# Antibody contacts on a PadR family regulator

The site on this bacterial PadR family transcriptional regulator poses a mixed chemical problem. Arginines and glutamates lie among aromatic side chains and glycine-containing loops, so a binder must cover nonpolar surface without stripping water from charges it cannot pair. The binder here is an antibody Fv. All structures and outcomes below are model predictions, and none has been checked by experiment.

Target sequence: MPRSRLGELEEQVLLTVLRLGGESYAVPVARELGRLTAREVSPATAYMVLRRLEGRGLLVSSVGTPAPERGGRPRRFYRVVDEQALPALRESRNAMLALWDGLEARLGPS

Starting Fv: VH: EVQLVQSGAEVKKPGSSVKVSCKASGGIFSISKISWVRQAPGQGLEWMGVINVIFRLTNYAQKFQGRVTITADESTSTAYMELSSLRSEDTAVYYCARTGEDLTLGYLLYWGQGTLVTVSS VL: NFMLTQPHSVSESPGKTVTISCTRSSGNIGSLYVQWYQQRPGSAPTTVIYENSKRPSGVPDRFSGSIDSSSNSASLTISGLKTEDEADYYCQSLDVSTYSVVFGGGTKLTVL

Co-folded model of the target and the binder:
Amino acid sequence: MPRSRLGELEEQVLLTVLRLGGESYAVPVARELGRLTAREVSPATAYMVLRRLEGRGLLVSSVGTPAPERGGRPRRFYRVVDEQALPALRESRNAMLALWDGLEARLGPS
Amino acid sequence: EVQLVQSGAEVKKPGSSVKVSCKASGGIFSISKISWVRQAPGQGLEWMGVINVIFRLTNYAQKFQGRVTITADESTSTAYMELSSLRSEDTAVYYCARTGEDLTLGYLLYWGQGTLVTVSS
Amino acid sequence: NFMLTQPHSVSESPGKTVTISCTRSSGNIGSLYVQWYQQRPGSAPTTVIYENSKRPSGVPDRFSGSIDSSSNSASLTISGLKTEDEADYYCQSLDVSTYSVVFGGGTKLTVL
Repeated sequence: MPRSRLGELEEQVLLTVLRLGGESYAVPVARELGRLTAREVSPATAYMVLRRLEGRGLLVSSVGTPAPERGGRPRRFYRVVDEQALPALRESRNAMLALWDGLEARLGPS
Repeated sequence: EVQLVQSGAEVKKPGSSVKVSCKASGGIFSISKISWVRQAPGQGLEWMGVINVIFRLTNYAQKFQGRVTITADESTSTAYMELSSLRSEDTAVYYCARTGEDLTLGYLLYWGQGTLVTVSS
Repeated sequence: NFMLTQPHSVSESPGKTVTISCTRSSGNIGSLYVQWYQQRPGSAPTTVIYENSKRPSGVPDRFSGSIDSSSNSASLTISGLKTEDEADYYCQSLDVSTYSVVFGGGTKLTVL
């Protein structure tokens, strides 16, 4: 059966978790992804994508509770499963590089 | 308030092992990373490794791979660092350090008081 | 893999401002989150800056952190220097390729 490719937002969220140390939860992921892509990203959107990536076996999760002084709300922490995620990211990057091949000069200076 | 209290100073002979404890209080131990950092006399800070308590995963600096073991006991909120095959150059102050609740970005927000380990004949 | 390079020492007079640099050897400093630790003689390190520019509770606002992409460096700036600021200062970040904690070599601040 053909594997489904990473969607653009799935790739971005997965990379963001890796950049944050390989483990994170929805709030820092949304903040960092929004900062790096210069767009607004909500925690709800980040959470939905994190759940989808977990359903695909690219992340695992565990629930942790913050200190009681901070309201004690549980957070679902996600960790990248390198054995599954890194090949999928390599495939996505290589396909994009093939599409860019020979086109960079047409963009001019940034 | 987060506090990290380490075990007392130790004097060890070359070739032996040492196990330093780090008891955490005033925070959530199960959602933390505990790093171990050492400092030889007059030298800078040297990271040894980390345990991610929520996922029970360790990562060791290459220099210490094979000699260091980092563990955690959630029931006592205590992390441990064991360094084996001790040499005189392992004489240092050993610190534990804990992340904030974010678990991200790899920063060391809270520090233990340090444990002097002296390795001498 | 990269290193963080700090000057060995800096000095400045009380009331003045000092800046301690932390230069990334390869790759872009802007992709890092940089922390700063203060270590007084005989004491454990304490955090004075995290995430490039944020201060933990209890750290005075005369401590500030910044990133300079053109020199590929982070900086700790201490204004209104006090004699109690005399300490060793370390920058630190995460190497995402190995998930290793990387420290700078440390800078001794002398307040004359």

Numbering is sequential along each chain and follows no antibody scheme. Binder residues are marked heavy or light, and unmarked residues belong to the target. Each mutant is compared with the parent, meaning the best design up to that point.

## 1. Heavy D102I

Heavy D102I is predicted to be deleterious. The CDR-H3 aspartate rests against P28, whereas isoleucine only grazes Y25, and neighbouring heavy E101 loses its salt bridge to R70. A branched hydrocarbon probably suits this polar stretch of the loop less well. The starting Fv remains the parent.

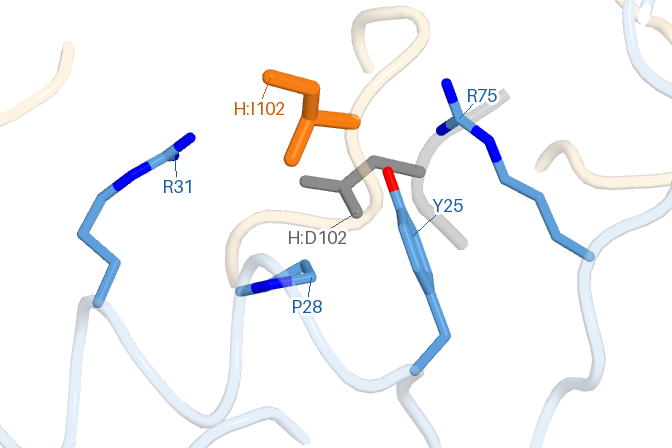
Heavy D102I, with the old side chain in gray, the new one in orange, and target Y25, P28, R31 and R75 in blue. Here and below, any dashes link polar atoms that lie close in one sampled model; only those that persist from model to model count as bonds in the text.

## 2. Light Y33F

Light Y33F leaves the modelled interface about as good as before and is not kept. The CDR-L1 tyrosine hydrogen bonds to E32 and R35 on a target helix. Phenylalanine lacks the hydroxyl but lies against both, while the light G30 backbone gains a hydrogen bond to R35. The hydroxyl thus appears dispensable.

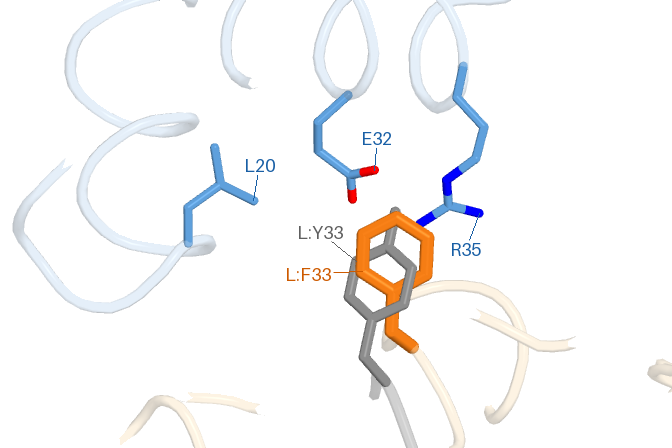
Light Y33F beside target L20, E32 and R35.

## 3. Heavy L109A

The prediction for heavy L109A is neutral, and the parent stands. Neither leucine nor alanine at this CDR-H3 position keeps hold of the target, which may explain the tolerance. A salt bridge appears between light E51 and R31, without evident benefit.

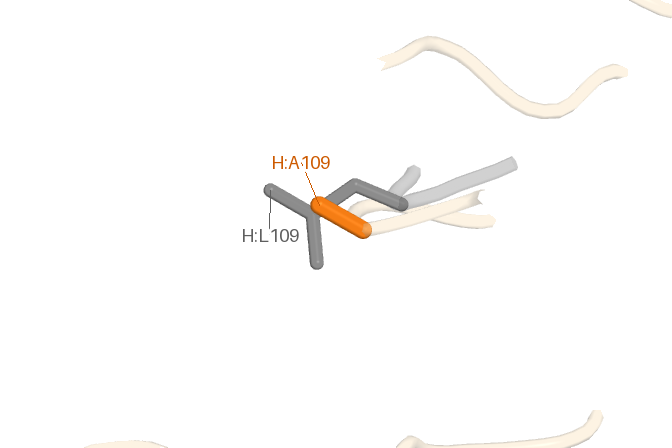
Heavy L109A, with no target residue near enough to draw.

## 4. Light L94I

With light L94I, predicted binding is essentially unchanged, so leucine stays. It only brushes G21 from CDR-L3, and its isomer makes no lasting contact, so there seems little to lose. Light E51 again pairs with R31.

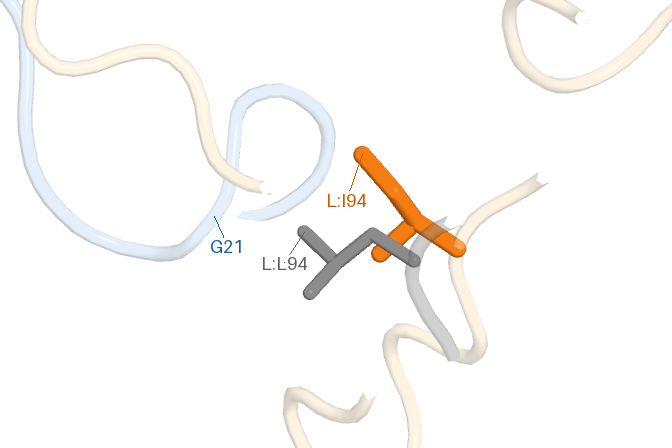
Light L94I near target G21.

## 5. Heavy F55N + heavy E101L + heavy L105K

The modelled interface deteriorates sharply with heavy F55N + heavy E101L + heavy L105K, and the set is dropped. In the parent, heavy F55 of CDR-H2 covers E23 and the strand residues S61, S62, F77, Y78 and R79. In CDR-H3, heavy E101 pairs with R70, and heavy L105 meets L20 through packing and a backbone hydrogen bond.

The mutant cannot be placed reliably on the target, so its contacts are unknown. Removing a ring, removing an acid and putting a charge beside leucine could each be costly, but their effects cannot be separated here.

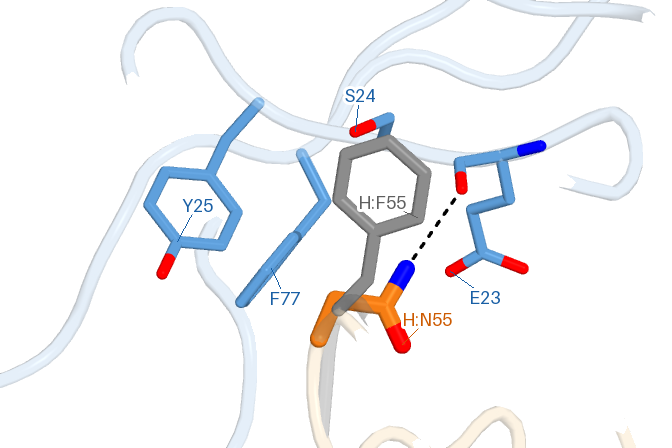
Heavy F55N, with the old binder laid onto the new pose, near target E23, S24, Y25 and F77.

## 6. Heavy I31E

Heavy I31E is predicted to bind better and becomes the parent. Isoleucine in CDR-H1 lies against G64 and F77. Glutamate preserves that packing, adds salt bridges to R70 and R75, and hydrogen bonds to the T65 backbone. Its methylenes likely stand in for the lost hydrocarbon while its carboxylate complements the basic loop. Nearby, heavy S30 gains a hydrogen bond to T65, although heavy I28 lets go of P66 and heavy L103 of F77.

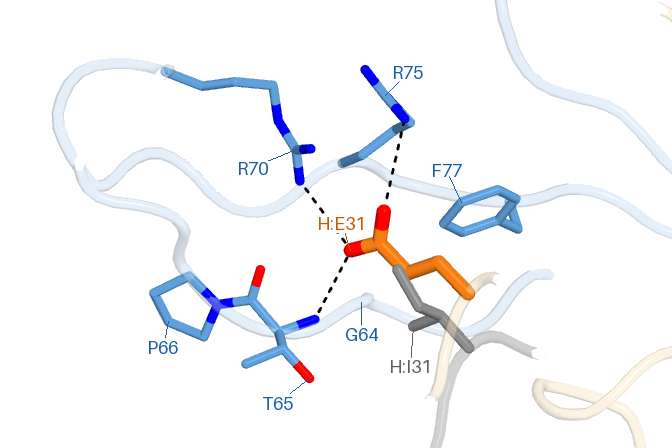
Heavy I31E among target G64, T65, P66, R70, R75 and F77.

## 7. Heavy I28T

Heavy I28T is predicted to be neutral and is set aside. The CDR-H1 isoleucine leans on A67, while the smaller, polar threonine just skims T65, A67 and R70. Packing at this spot seems to contribute little.

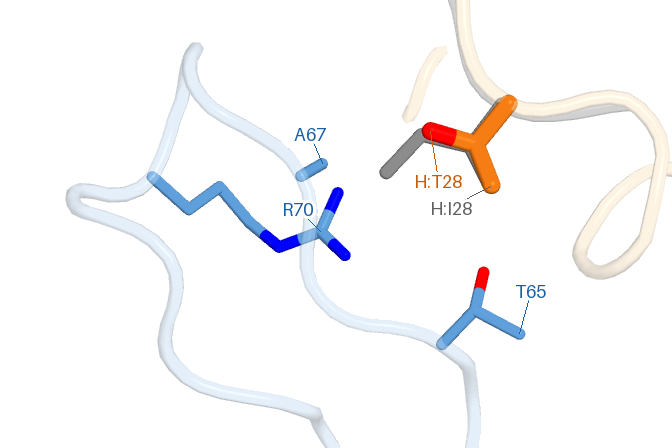
Heavy I28T alongside target T65, A67 and R70.

## 8. Heavy E31K

The heavy E31K mutant is predicted to bind far worse. The glutamate's salt bridges, backbone hydrogen bond and packing all disappear, and lysine brings a positive charge close to R75. Acid ranks above hydrocarbon at this position and base falls far below acid, which points to charge complementarity. The parent keeps glutamate.

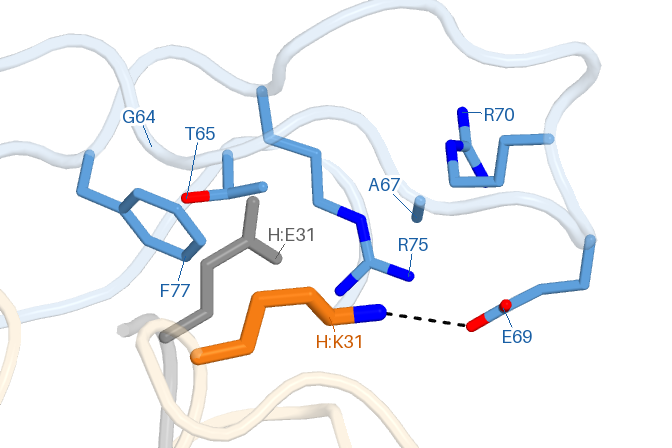
Heavy E31K with target G64, T65, R70, R75 and F77.

## 9. Heavy L57Y

Heavy L57Y makes no real difference to predicted binding and is not carried forward. Leucine and tyrosine both rest on R79 from CDR-H2, so the larger ring finds no new partner. Elsewhere heavy L103 regains F77 and heavy N52 loses its packing against E23.

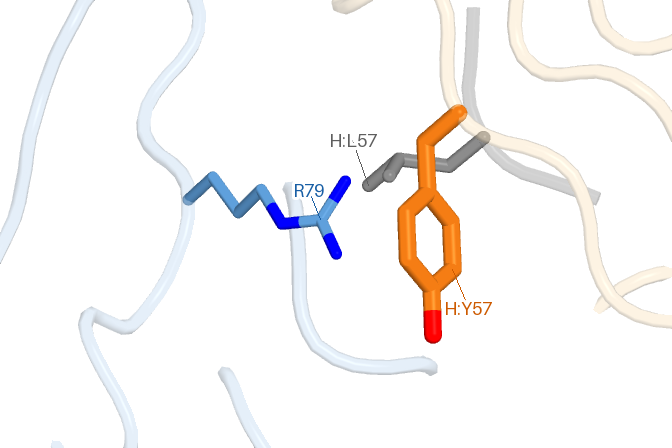
Heavy L57Y next to target R79.

## 10. Heavy E101R

The charge reversal heavy E101R is neutral in the model, leaving the parent in place. Glutamate makes a salt bridge to R70 and a backbone hydrogen bond with Y25, whereas arginine scarcely reaches Y25. A modelled salt bridge need not be important, and this one may be redundant because heavy E31 also engages R70.

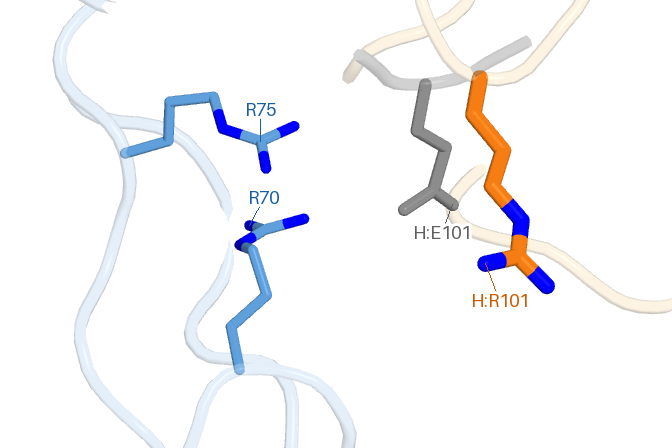
Heavy E101R near target R70 and R75.

## 11. Light K54D

Light K54D is predicted to bind about as well as the parent and is not adopted. The CDR-L2 lysine sits near the similarly charged R31. Aspartate ends that encounter but forms no stable contact of its own, suggesting that any repulsion is weak, perhaps screened by water.

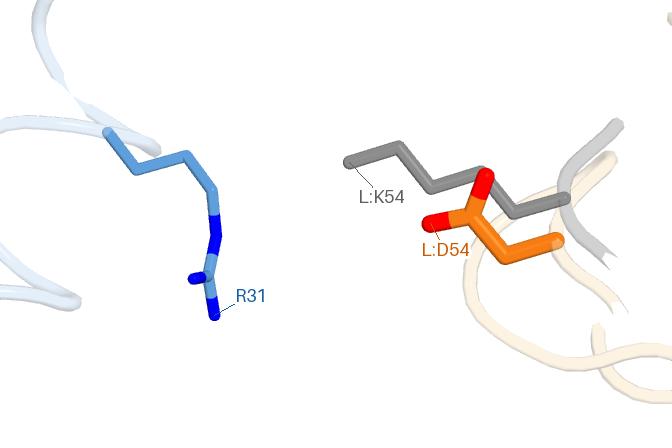
Light K54D near target R31.

## 12. Light L94Y

The modelled interface improves with light L94Y, which joins heavy I31E in the parent. Leucine here makes only glancing contact with R19, while tyrosine settles against G21. Glycine leaves its backbone open to a flat ring, and tyrosine plausibly spans a gap that neither leucine nor isoleucine fills. The light S31 backbone also gains a hydrogen bond to R35, as light Y33 loses its bond to E32.

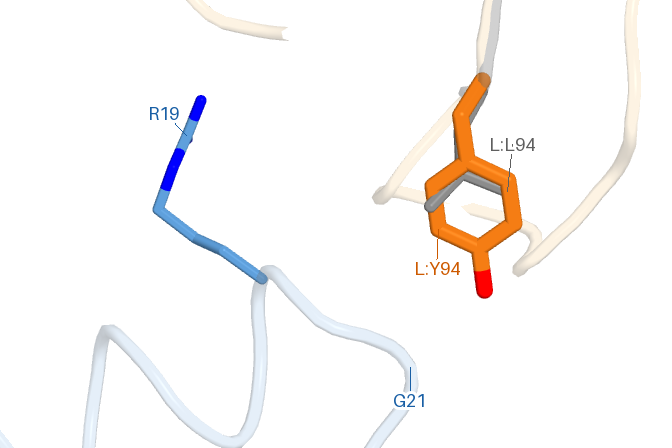
Light L94Y with target R19 and G21.

## 13. Light L32S

Light L32S has no appreciable predicted effect, and the parent is retained. The CDR-L1 leucine lightly touches R19, E32 and R35, and serine brushes only R35. Light Y94 also slips off G21 and light Y99 off G22 without apparent cost, so the G21 contact may not fully explain the benefit of light L94Y.

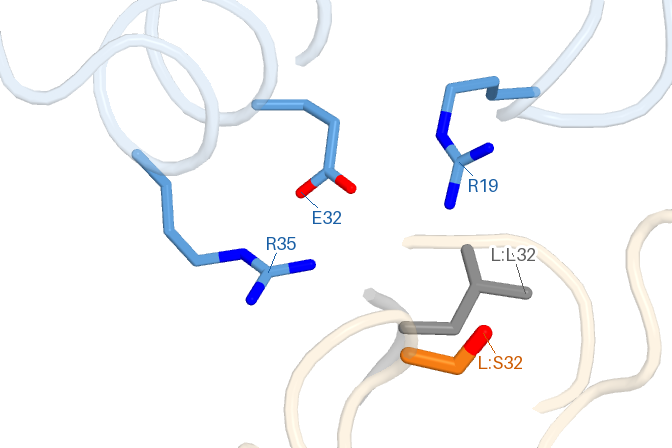
Light L32S beside target R19, E32 and R35.

## 14. Heavy F55Y

Heavy F55Y is predicted to be strongly deleterious, so phenylalanine stays. Tyrosine still meets E23, S62 and R79 and adds a hydrogen bond to the F77 backbone, but it gives up packing against S61, F77 and Y78. Heavy L57 leaves R79, and light Y94 and light Y99 lose G21 and L18 respectively. Accommodating the hydroxyl probably displaces a closely fitted ring, with effects that reach the light chain.

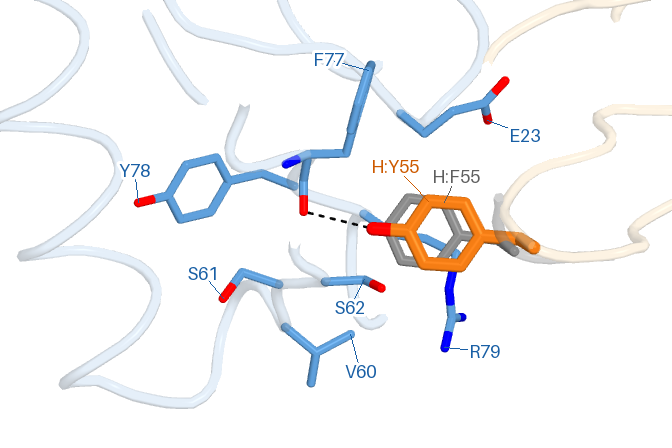
Heavy F55Y among target E23, S61, S62, F77, Y78 and R79.

## 15. Heavy L57T + heavy L105P + light L32S

Together, heavy L57T + heavy L105P + light L32S are predicted to be beneficial, and all enter the parent. Heavy T57 trades leucine's contact with R79 for packing and a hydrogen bond at E23. Heavy P105 keeps the contact with L20 and may stiffen CDR-H3, while light S32 remains marginal, near R19 and R35.

The polar network also rearranges. Heavy D102 gains a salt bridge to R75 and a backbone hydrogen bond with R31, while heavy K33 loses its bridge to E23 and heavy E101 its bonds to Y25 and R70. Light L32S alone is neutral, which hints at the heavy mutations, but neither is tested singly and the gain belongs to the set.

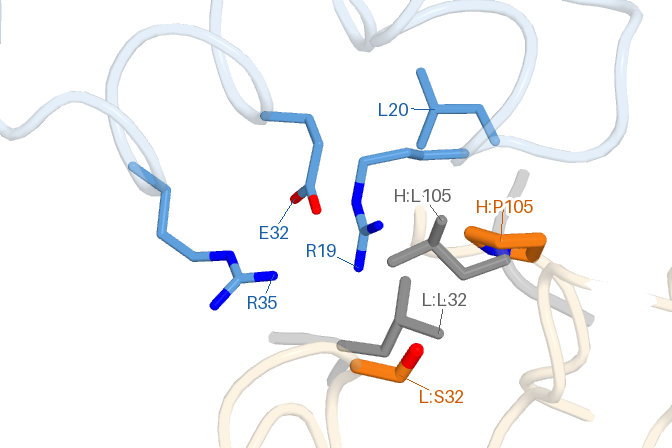
Heavy L105P and light L32S with target R19, L20, E32 and R35.

## 16. Light Y99F

Predicted binding holds steady with light Y99F, and the parent keeps tyrosine. Either ring in CDR-L3 lies over L18, G21 and G22, so the aromatic surface apparently suffices without the hydroxyl.

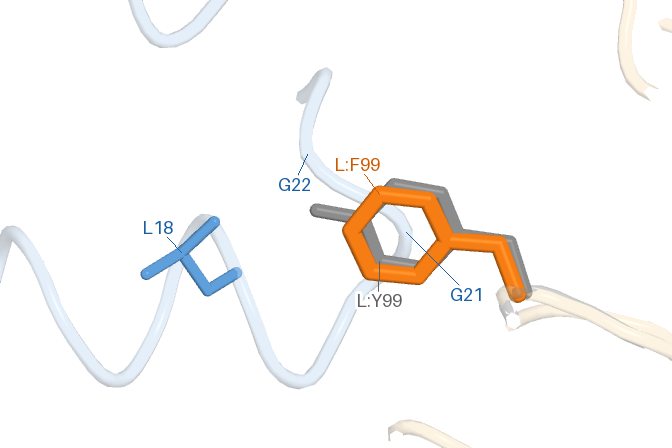
Light Y99F against target L18, G21 and G22.

## The best design and what the predictions favor

The best design is mutant 15, which carries heavy I31E + heavy L57T + heavy L105P + light L32S + light L94Y. It is predicted to bind far better than the starting Fv, and its interface is modelled with confidence.

Final Fv: VH: EVQLVQSGAEVKKPGSSVKVSCKASGGIFSESKISWVRQAPGQGLEWMGVINVIFRTTNYAQKFQGRVTITADESTSTAYMELSSLRSEDTAVYYCARTGEDLTPGYLLYWGQGTLVTVSS VL: NFMLTQPHSVSESPGKTVTISCTRSSGNIGSSYVQWYQQRPGSAPTTVIYENSKRPSGVPDRFSGSIDSSSNSASLTISGLKTEDEADYYCQSYDVSTYSVVFGGGTKLTVL

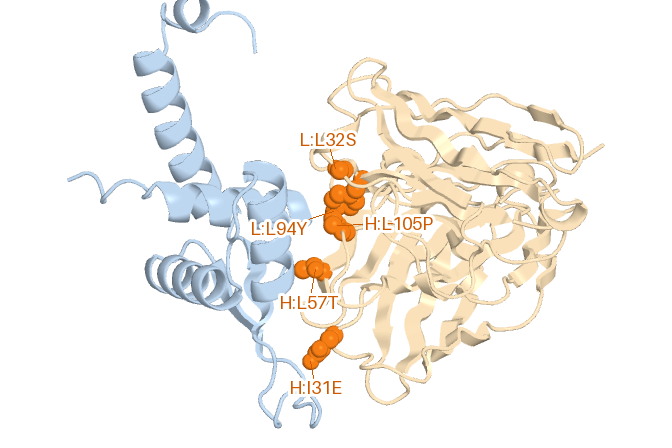
The whole final complex, with the target in pale blue, the binder in pale orange and side chains that differ from the start as orange spheres.

The predictions most clearly favor glutamate at heavy 31, facing R70 and R75, and phenylalanine at heavy 55, lying across the strands around F77. They also prefer aspartate to isoleucine at heavy 102, and tyrosine to an aliphatic residue at light 94 beside G21. Threonine at heavy 57 next to E23 and proline at heavy 105 on L20 are supported only in combination with serine at light 32. Either tyrosine or phenylalanine serves at light 33 and light 99.

The changes to avoid are a positive charge at heavy 31, a hydroxyl on the heavy 55 ring and a branched hydrocarbon at heavy 102. The single substitutions tried at heavy 28, heavy 101, heavy 109 and light 54 matter little. On this arginine-rich surface, an added acid appears to help where it can pair directly with the arginines while staying packed against the target.